# Designing a minibinder against molybdopterin synthase

A phenylalanine projects from a helix of the target, the catalytic subunit of molybdopterin synthase from Desulfuromonadia. In the starting design, the second and third helices of an 89-residue minibinder gather around its ring.

Target sequence: MVSFTPDPIDPAAAHELLRISEDGRNGSVLLHYAVVKQQASENGITTGIEYQAVGDVEENLKAIEFSMKEGWRLHEVLLLRRSGTVKVGEIISLVGVASPSSDDAFAACRFGLESFKKMYAIAKREIYG

Starting binder: SKSFPEKMEDIINLLFDPKNRKEALEQLQELRKEAKKSGNDEHIKAVRAIAPVMVLLVGEPNLSKKEIKELIEEKAKEAGVSIEEVLKQ

Predicted structure:
């Protein structure tokens, strides 16, 4: 499942989606989410990040999902990206995987995270206090 | 009706233009179902090889036709398949 949403990302709901398996044979469930942190820079202290579509975000997310399912033994993939203004302490993105293999779960999750960082279709702008 | 090699060639040709990659993904998803249903291991590997090329294009959407062909060859080698041999079937 992929989503680019203005709604807050809920890790508990994401966990529930991943726990449910088509065949009940998941040995490993891995959930990673990134959070906006407060950070000083030459432009001030970060209070939020604005994320906006500058291309087809759904296409990008679906391509990543497809490749994850082809590259590893995964029963479920969850790719969530937050749109709009995301404040310090709020979740930016979530990668969830369910697999019979812990090695596959970690490898696929890392691939998903790296793919999120490289997506051309999402632009970000830091907001300063 | 198109053969697997013909469908694979169509998908690869769609990848060369950013405007066609949504359609390429849709066709690749259908070709995956066909490969799995047939149980043909070489066809399954060919689909697996194209998937990471599409993700590389998520990050670098304007790669040239030559660069895309080179990526396909690289990912095919990693997947243990020759796309060239599949296309000749």

All structures and outcomes here are computed, and none is confirmed by experiment. Each round makes replacements in the reference, the best binder so far.

## The Phe66 face and the Tyr120 loop

Problem 1. Is A51S+P61L predicted to bind more strongly than the reference, or more weakly?

Solution. Far more weakly. The binder's Ala51 sits against target Phe66, Ser67 and Glu70, and its loop residue Pro61 against target Tyr120. The variant has no reliable placement. Added polarity or a more flexible loop could be responsible.

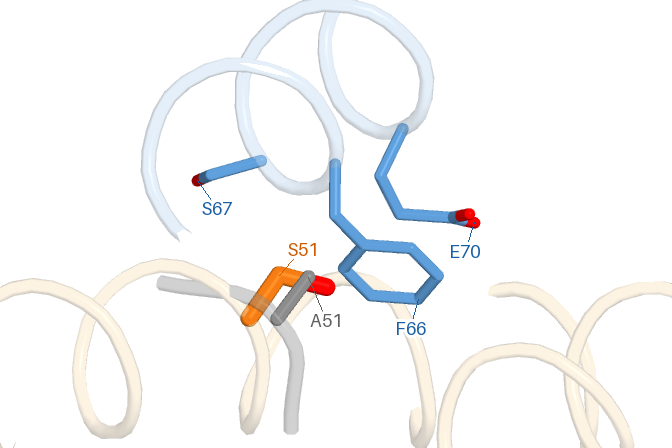
A51S beside target Phe66, Ser67 and Glu70, with the old side chain gray, the new one orange and target residues blue. Dashes in these pictures mark polar contacts in a single prediction; the discussion ignores those that don't recur across predictions.

Problem 2. Could R48E+A51R tighten the predicted hold on the target?

Solution. No, it is far looser. Both binder positions meet target Glu70, and the variant finds no clear position. Glutamate may repel that acid, while arginine may overfill alanine's space.

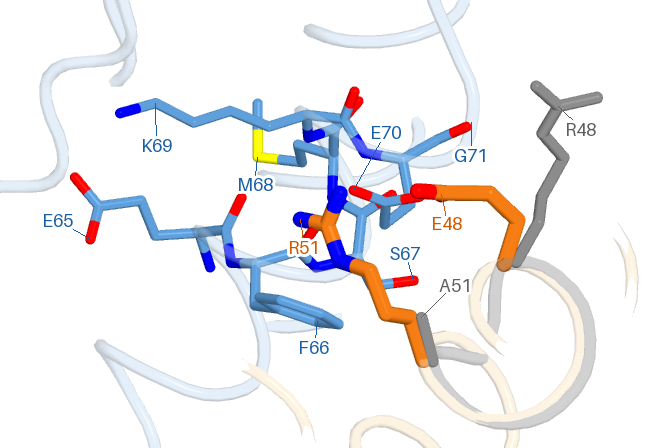
R48E+A51R laid onto the reference pose, near target Phe66, Ser67, Glu70 and Gly71.

Problem 3. For predicted binding, is L28P+P61H an improvement or a regression?

Solution. A large regression. The binder's Leu28 rests on target Phe66 and its Pro61 on target Tyr120, but the variant's docking is uncertain. Proline could disrupt the second helix, and histidine could loosen the loop.

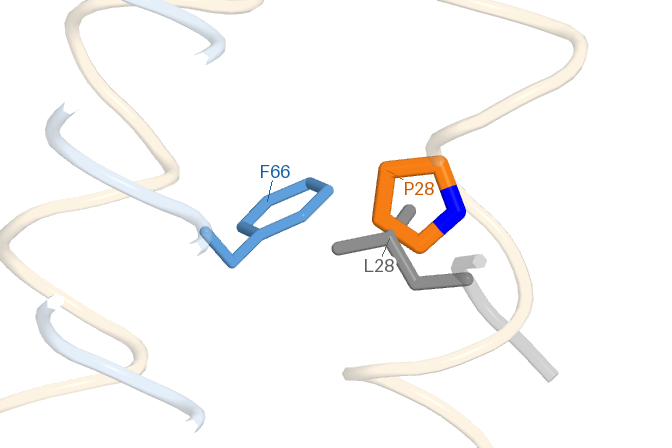
L28P beside target Phe66.

Problem 4. Would R48H+L57W make modelled binding worse or better?

Solution. Much worse. In the reference, binder Arg48 lies against target Glu70 and binder Leu57 grazes target Tyr120. No dependable complex emerges, perhaps because histidine lacks arginine's reach or tryptophan needs too much room.

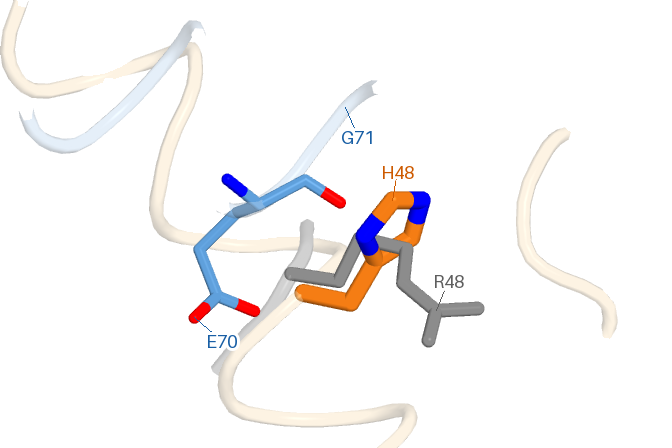
R48H beside target Glu70 and Gly71.

Problem 5. With R21Y+L28F, how would the binder be expected to fare?

Solution. Likely far worse than the reference. Binder Arg21 only brushes target Glu59, while binder Leu28 meets target Phe66. Aromatic rings can pair well, but this variant has no settled arrangement, so crowding is only a guess.

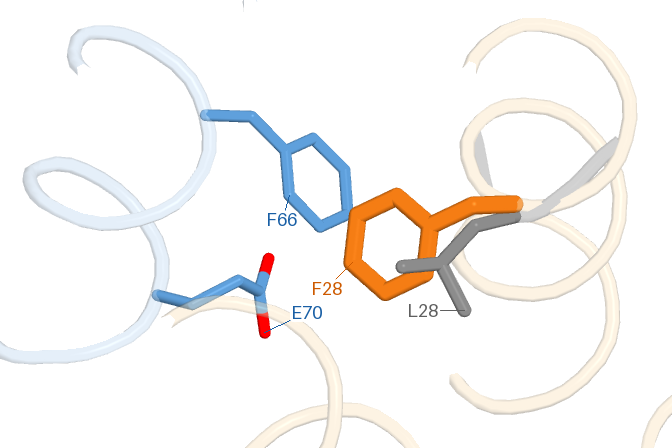
L28F laid onto the reference pose, near target Phe66 and Glu70.

## Around Asn60 and Ala63

Problem 6. After V58T+K65E, how well is the binder predicted to bind?

Solution. Probably better than before. Like valine, binder Thr58 lies against target Asn60 and makes a backbone-to-backbone hydrogen bond with target Tyr120. It gives up packing with target Met119, and binder Arg48 eases off target Glu70. Binder position 65, in the fourth helix, has no lasting target contact either way.

Threonine's hydroxyl may suit the polar asparagine, but the contacts do not explain the gain. Both replacements enter the reference.

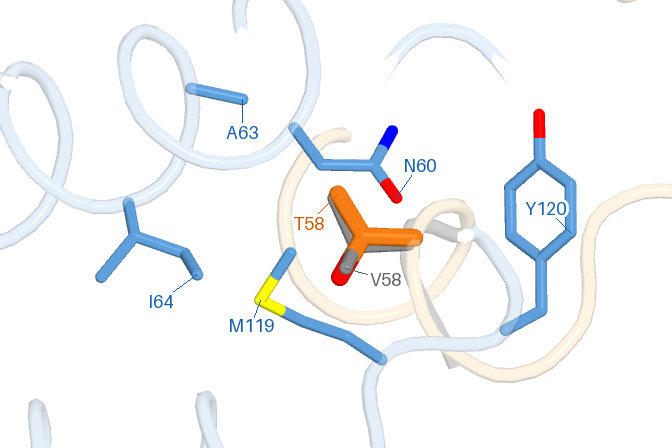
V58T among target Asn60, Ala63, Ile64, Met119 and Tyr120.

Problem 7. Is S1E+M54Y a stronger or a weaker predicted binder?

Solution. A much weaker one. The binder's terminal Ser1 has no regular target partner, and its Met54 skims target Ala63. The variant cannot be placed reliably; a rigid ring may fit less easily than flexible methionine.

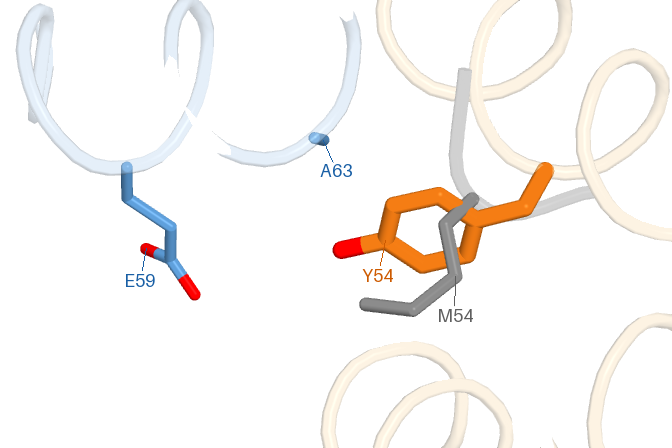
M54Y near target Glu59 and Ala63.

Problem 8. Could M54I+G59Y give a firmer modelled grip?

Solution. No, a far looser one. Binder Met54 lightly touches target Ala63, as binder Gly59 does target Lys118 and Tyr120. The variant's position is unresolved. Isoleucine's branching or tyrosine's bulk could disturb the third helix.

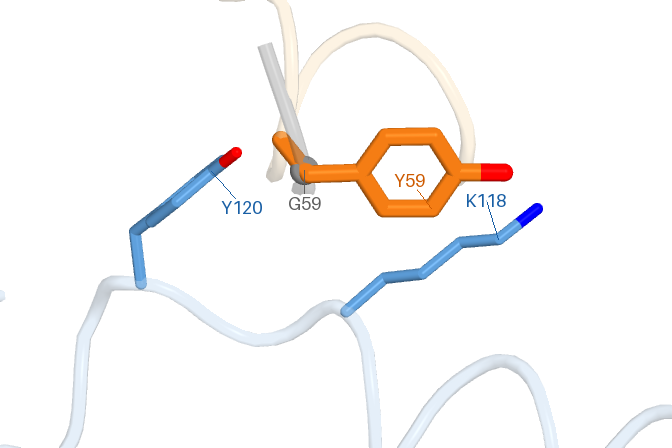
G59Y near target Lys118 and Tyr120.

Problem 9. Does L25F+T58V improve predicted binding or set it back?

Solution. It sets it far back. Binder Leu25 nestles among target Lys62, Ala63 and Phe66, and Thr58 meets target Asn60 and Tyr120. No convincing complex forms. Valine already docks in the starting design, so suspicion falls on the larger phenylalanine, though it is not tested alone.

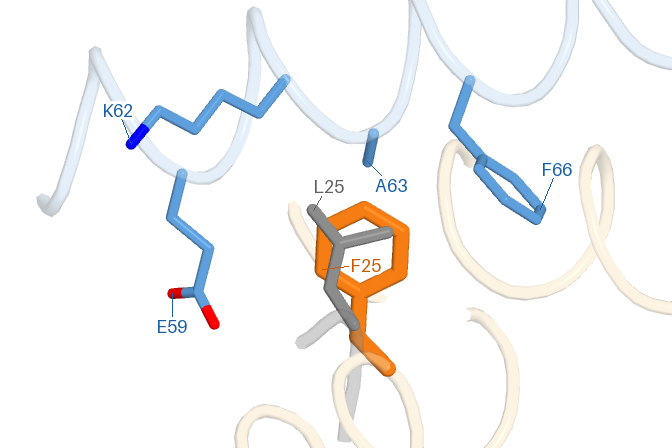
L25F among target Glu59, Lys62, Ala63 and Phe66.

Problem 10. Would L25W+R32Q leave predicted binding better or worse?

Solution. Far worse. Binder Leu25 and Arg32 both contact target Phe66, and Arg32 forms a salt bridge with target Glu70. The variant has no trustworthy placement. Glutamine removes the charge, while tryptophan may be too large for leucine's niche.

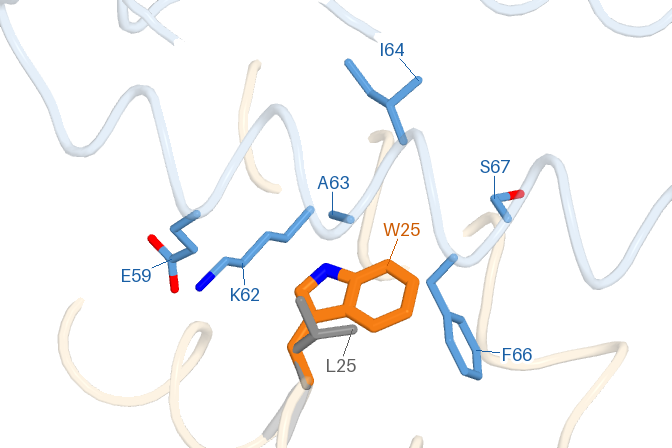
L25W laid onto the reference pose, near target Lys62, Ala63 and Phe66.

Problem 11. How would a binder carrying P52K+T58A be expected to compare?

Solution. Likely much worse than the reference. Binder Pro52 grazes target Ser67, and binder Thr58 rests on target Asn60. Alanine offers less surface there, but with the variant's docking uncertain, the cause stays open.

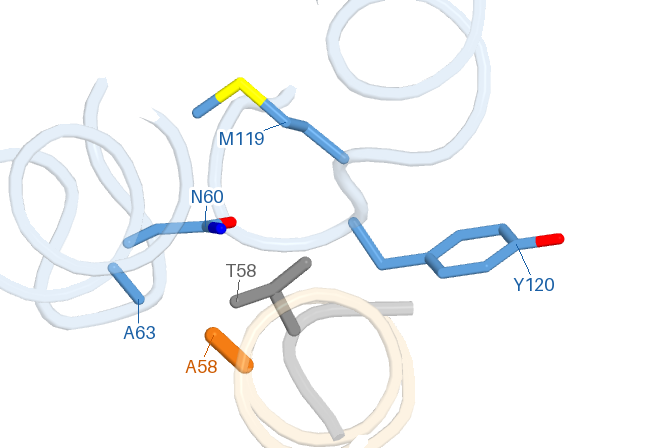
T58A near target Asn60, Ala63, Met119 and Tyr120.

## Glu70 and the wider interface

Problem 12. Following R48D+L57V, how good is the modelled binding?

Solution. Probably far poorer than before. Binder Arg48 and Leu57 only brush target Glu70 and Tyr120, respectively, yet the variant finds no clear position. Aspartate may repel the glutamate, and valine favors helices less than leucine does.

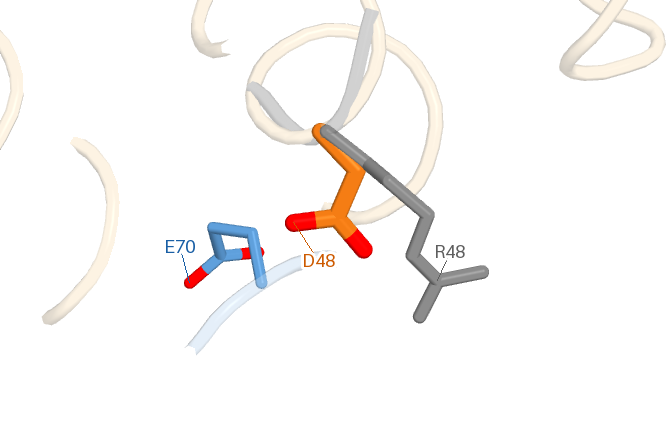
R48D laid onto the reference pose, near target Glu70.

Problem 13. Which describes R32M+V55F in the prediction: stronger or weaker?

Solution. Far weaker. Binder Arg32 pairs with target Glu70, and binder Val55 tucks against target Ile64 and Phe111. No reliable arrangement remains. Methionine offers the acid no polar partner, and phenylalanine may overfill valine's hydrophobic seat.

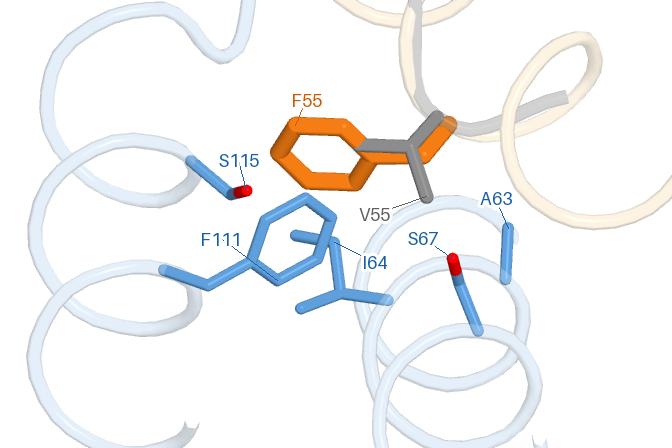
V55F laid onto the reference pose, near target Ala63, Ile64 and Phe111.

Problem 14. Might L28W+P52H strengthen the computed hold?

Solution. No, it weakens greatly. Binder Leu28 leans on target Phe66, while binder Pro52 skims target Ser67. The variant's placement is doubtful. Every replacement of Leu28 accompanies a large loss, suggesting that leucine's shape suits this spot.

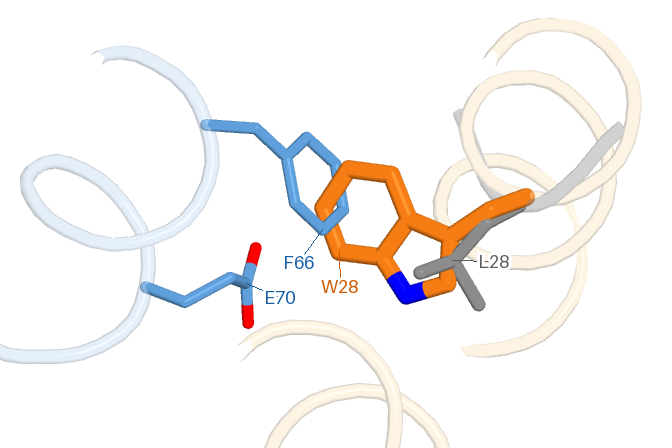
L28W laid onto the reference pose, near target Phe66 and Glu70.

Problem 15. Is V47I+T58A a predicted advance or a regression?

Solution. A regression. Binder Ile47 keeps valine's contact with target Phe66 and also reaches target Glu70, whose backbone gains a hydrogen bond from binder Arg48. Ala58 retains the target Asn60 contact and Tyr120 backbone bond. These contacts do not explain the decline, although both variants with Ala58 fall behind.

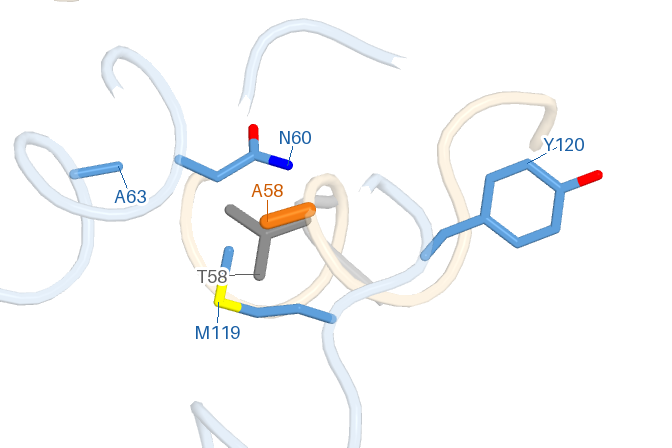
T58A beside target Asn60, Ala63, Met119 and Tyr120.

Problem 16. Would L25F+L57A help or hurt predicted binding?

Solution. It would hurt greatly. Binder Phe25 keeps leucine's partners and adds target Glu59, while Ala57 loses the light touch on target Tyr120. Binder Arg48 bonds to the target Glu70 backbone, Pro52 reaches target Phe111, and Val55 reaches target Ala63.

However, binder Thr58 loses its backbone hydrogen bond with target Tyr120. The extra packing may reflect a shift that sacrifices this anchor.

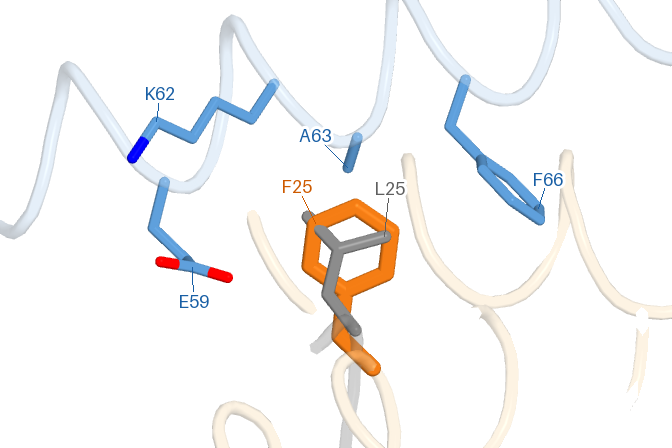
L25F beside target Glu59, Lys62, Ala63 and Phe66.

Problem 17. Were the binder to carry R48Q+P61D, how would its predicted binding compare?

Solution. Likely far below the reference. Binder Arg48 grazes target Glu70, and binder Pro61 lies against target Tyr120. The variant has no dependable placement. Glutamine drops a positive charge, and aspartate seems a poor substitute for proline's nonpolar ring.

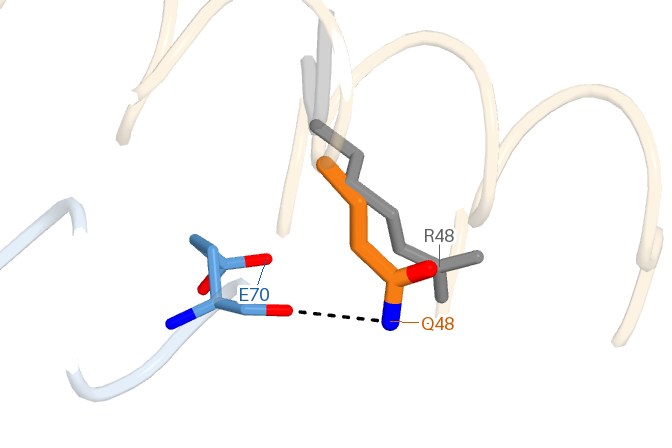
R48Q near target Glu70.

Problem 18. After R32S+P52K, how well does the modelled binder bind?

Solution. Probably better than before. Binder Ser32 still contacts target Phe66 and trades arginine's salt bridge for a hydrogen bond to target Glu70. Binder Lys36 now supplies a salt bridge to that acid, while Arg48 bonds to its backbone and meets target Gly71. Binder Ala51 loses its contact with the acid, and Lys52, like proline, only brushes target Ser67.

The small serine may make room for this network, though lysine could also alter the third helix. Both replacements are carried forward.

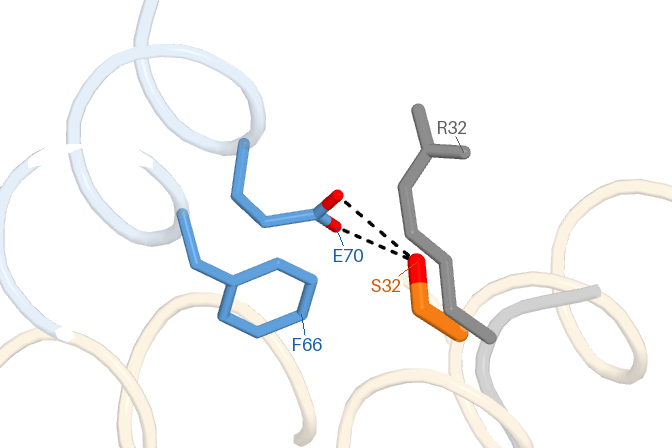
R32S beside target Phe66 and Glu70.

Problem 19. Is L25W+V47K predicted to be a stronger binder or a weaker one?

Solution. A much weaker one. Binder Leu25 and Val47 both press on target Phe66, and the variant cannot be positioned reliably. Tryptophan may crowd the interface, or lysine may bury a charge against the ring.

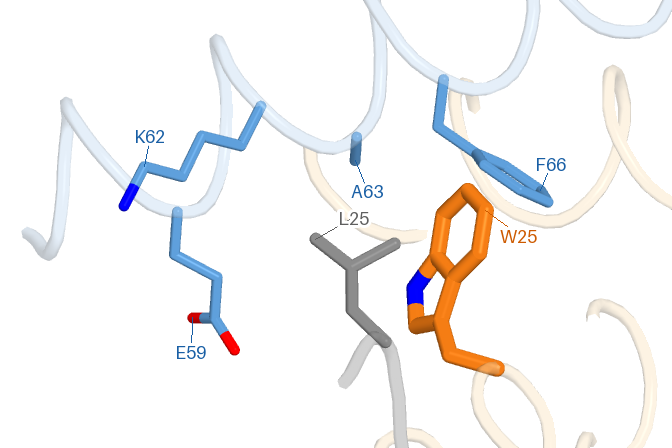
L25W near target Glu59, Lys62, Ala63 and Phe66.

## What this target wants

The best design comes from round 18 and carries R32S+P52K+V58T+K65E. Its interface is confidently modelled, and its predicted binding far exceeds that of the starting design.

Final binder: SKSFPEKMEDIINLLFDPKNRKEALEQLQELSKEAKKSGNDEHIKAVRAIAKVMVLLTGEPNLSEKEIKELIEEKAKEAGVSIEEVLKQ

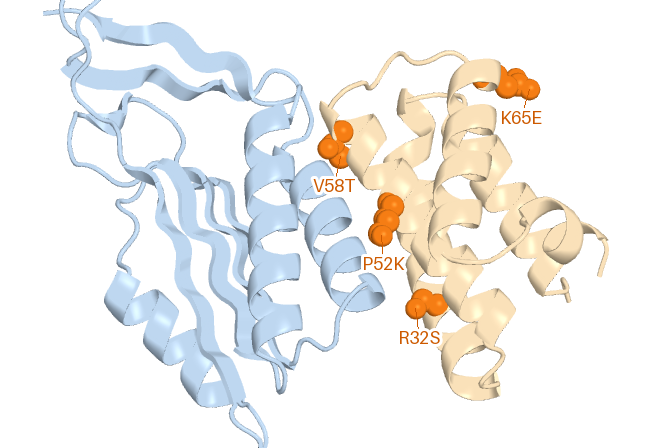
The final complex, with the target pale blue, the binder pale orange and side chains that differ from the start shown as orange spheres.

Since replacements come in pairs, single-position preferences are inferences. Around target Phe66, the predictions favor the binder's aliphatic Leu25, Leu28 and Val47 and its small Ala51, joined by Gln29. Compact Val55 suits target Ile64 and Phe111.

At target Glu70, they favor small, polar Ser32 alongside positively charged Lys36 and Arg48. Toward the other end, binder Lys22 meets target Glu59, Thr58 rests on target Asn60 and keeps the backbone bond with target Tyr120, and Pro61 lies against that tyrosine.

The predictions argue against aromatic bulk at binder positions 25, 28 and 55, against replacing Ala51 or Pro61, and against removing the positive charge at 48. They favor a close fit that preserves the Tyr120 backbone bond over simply adding contacts.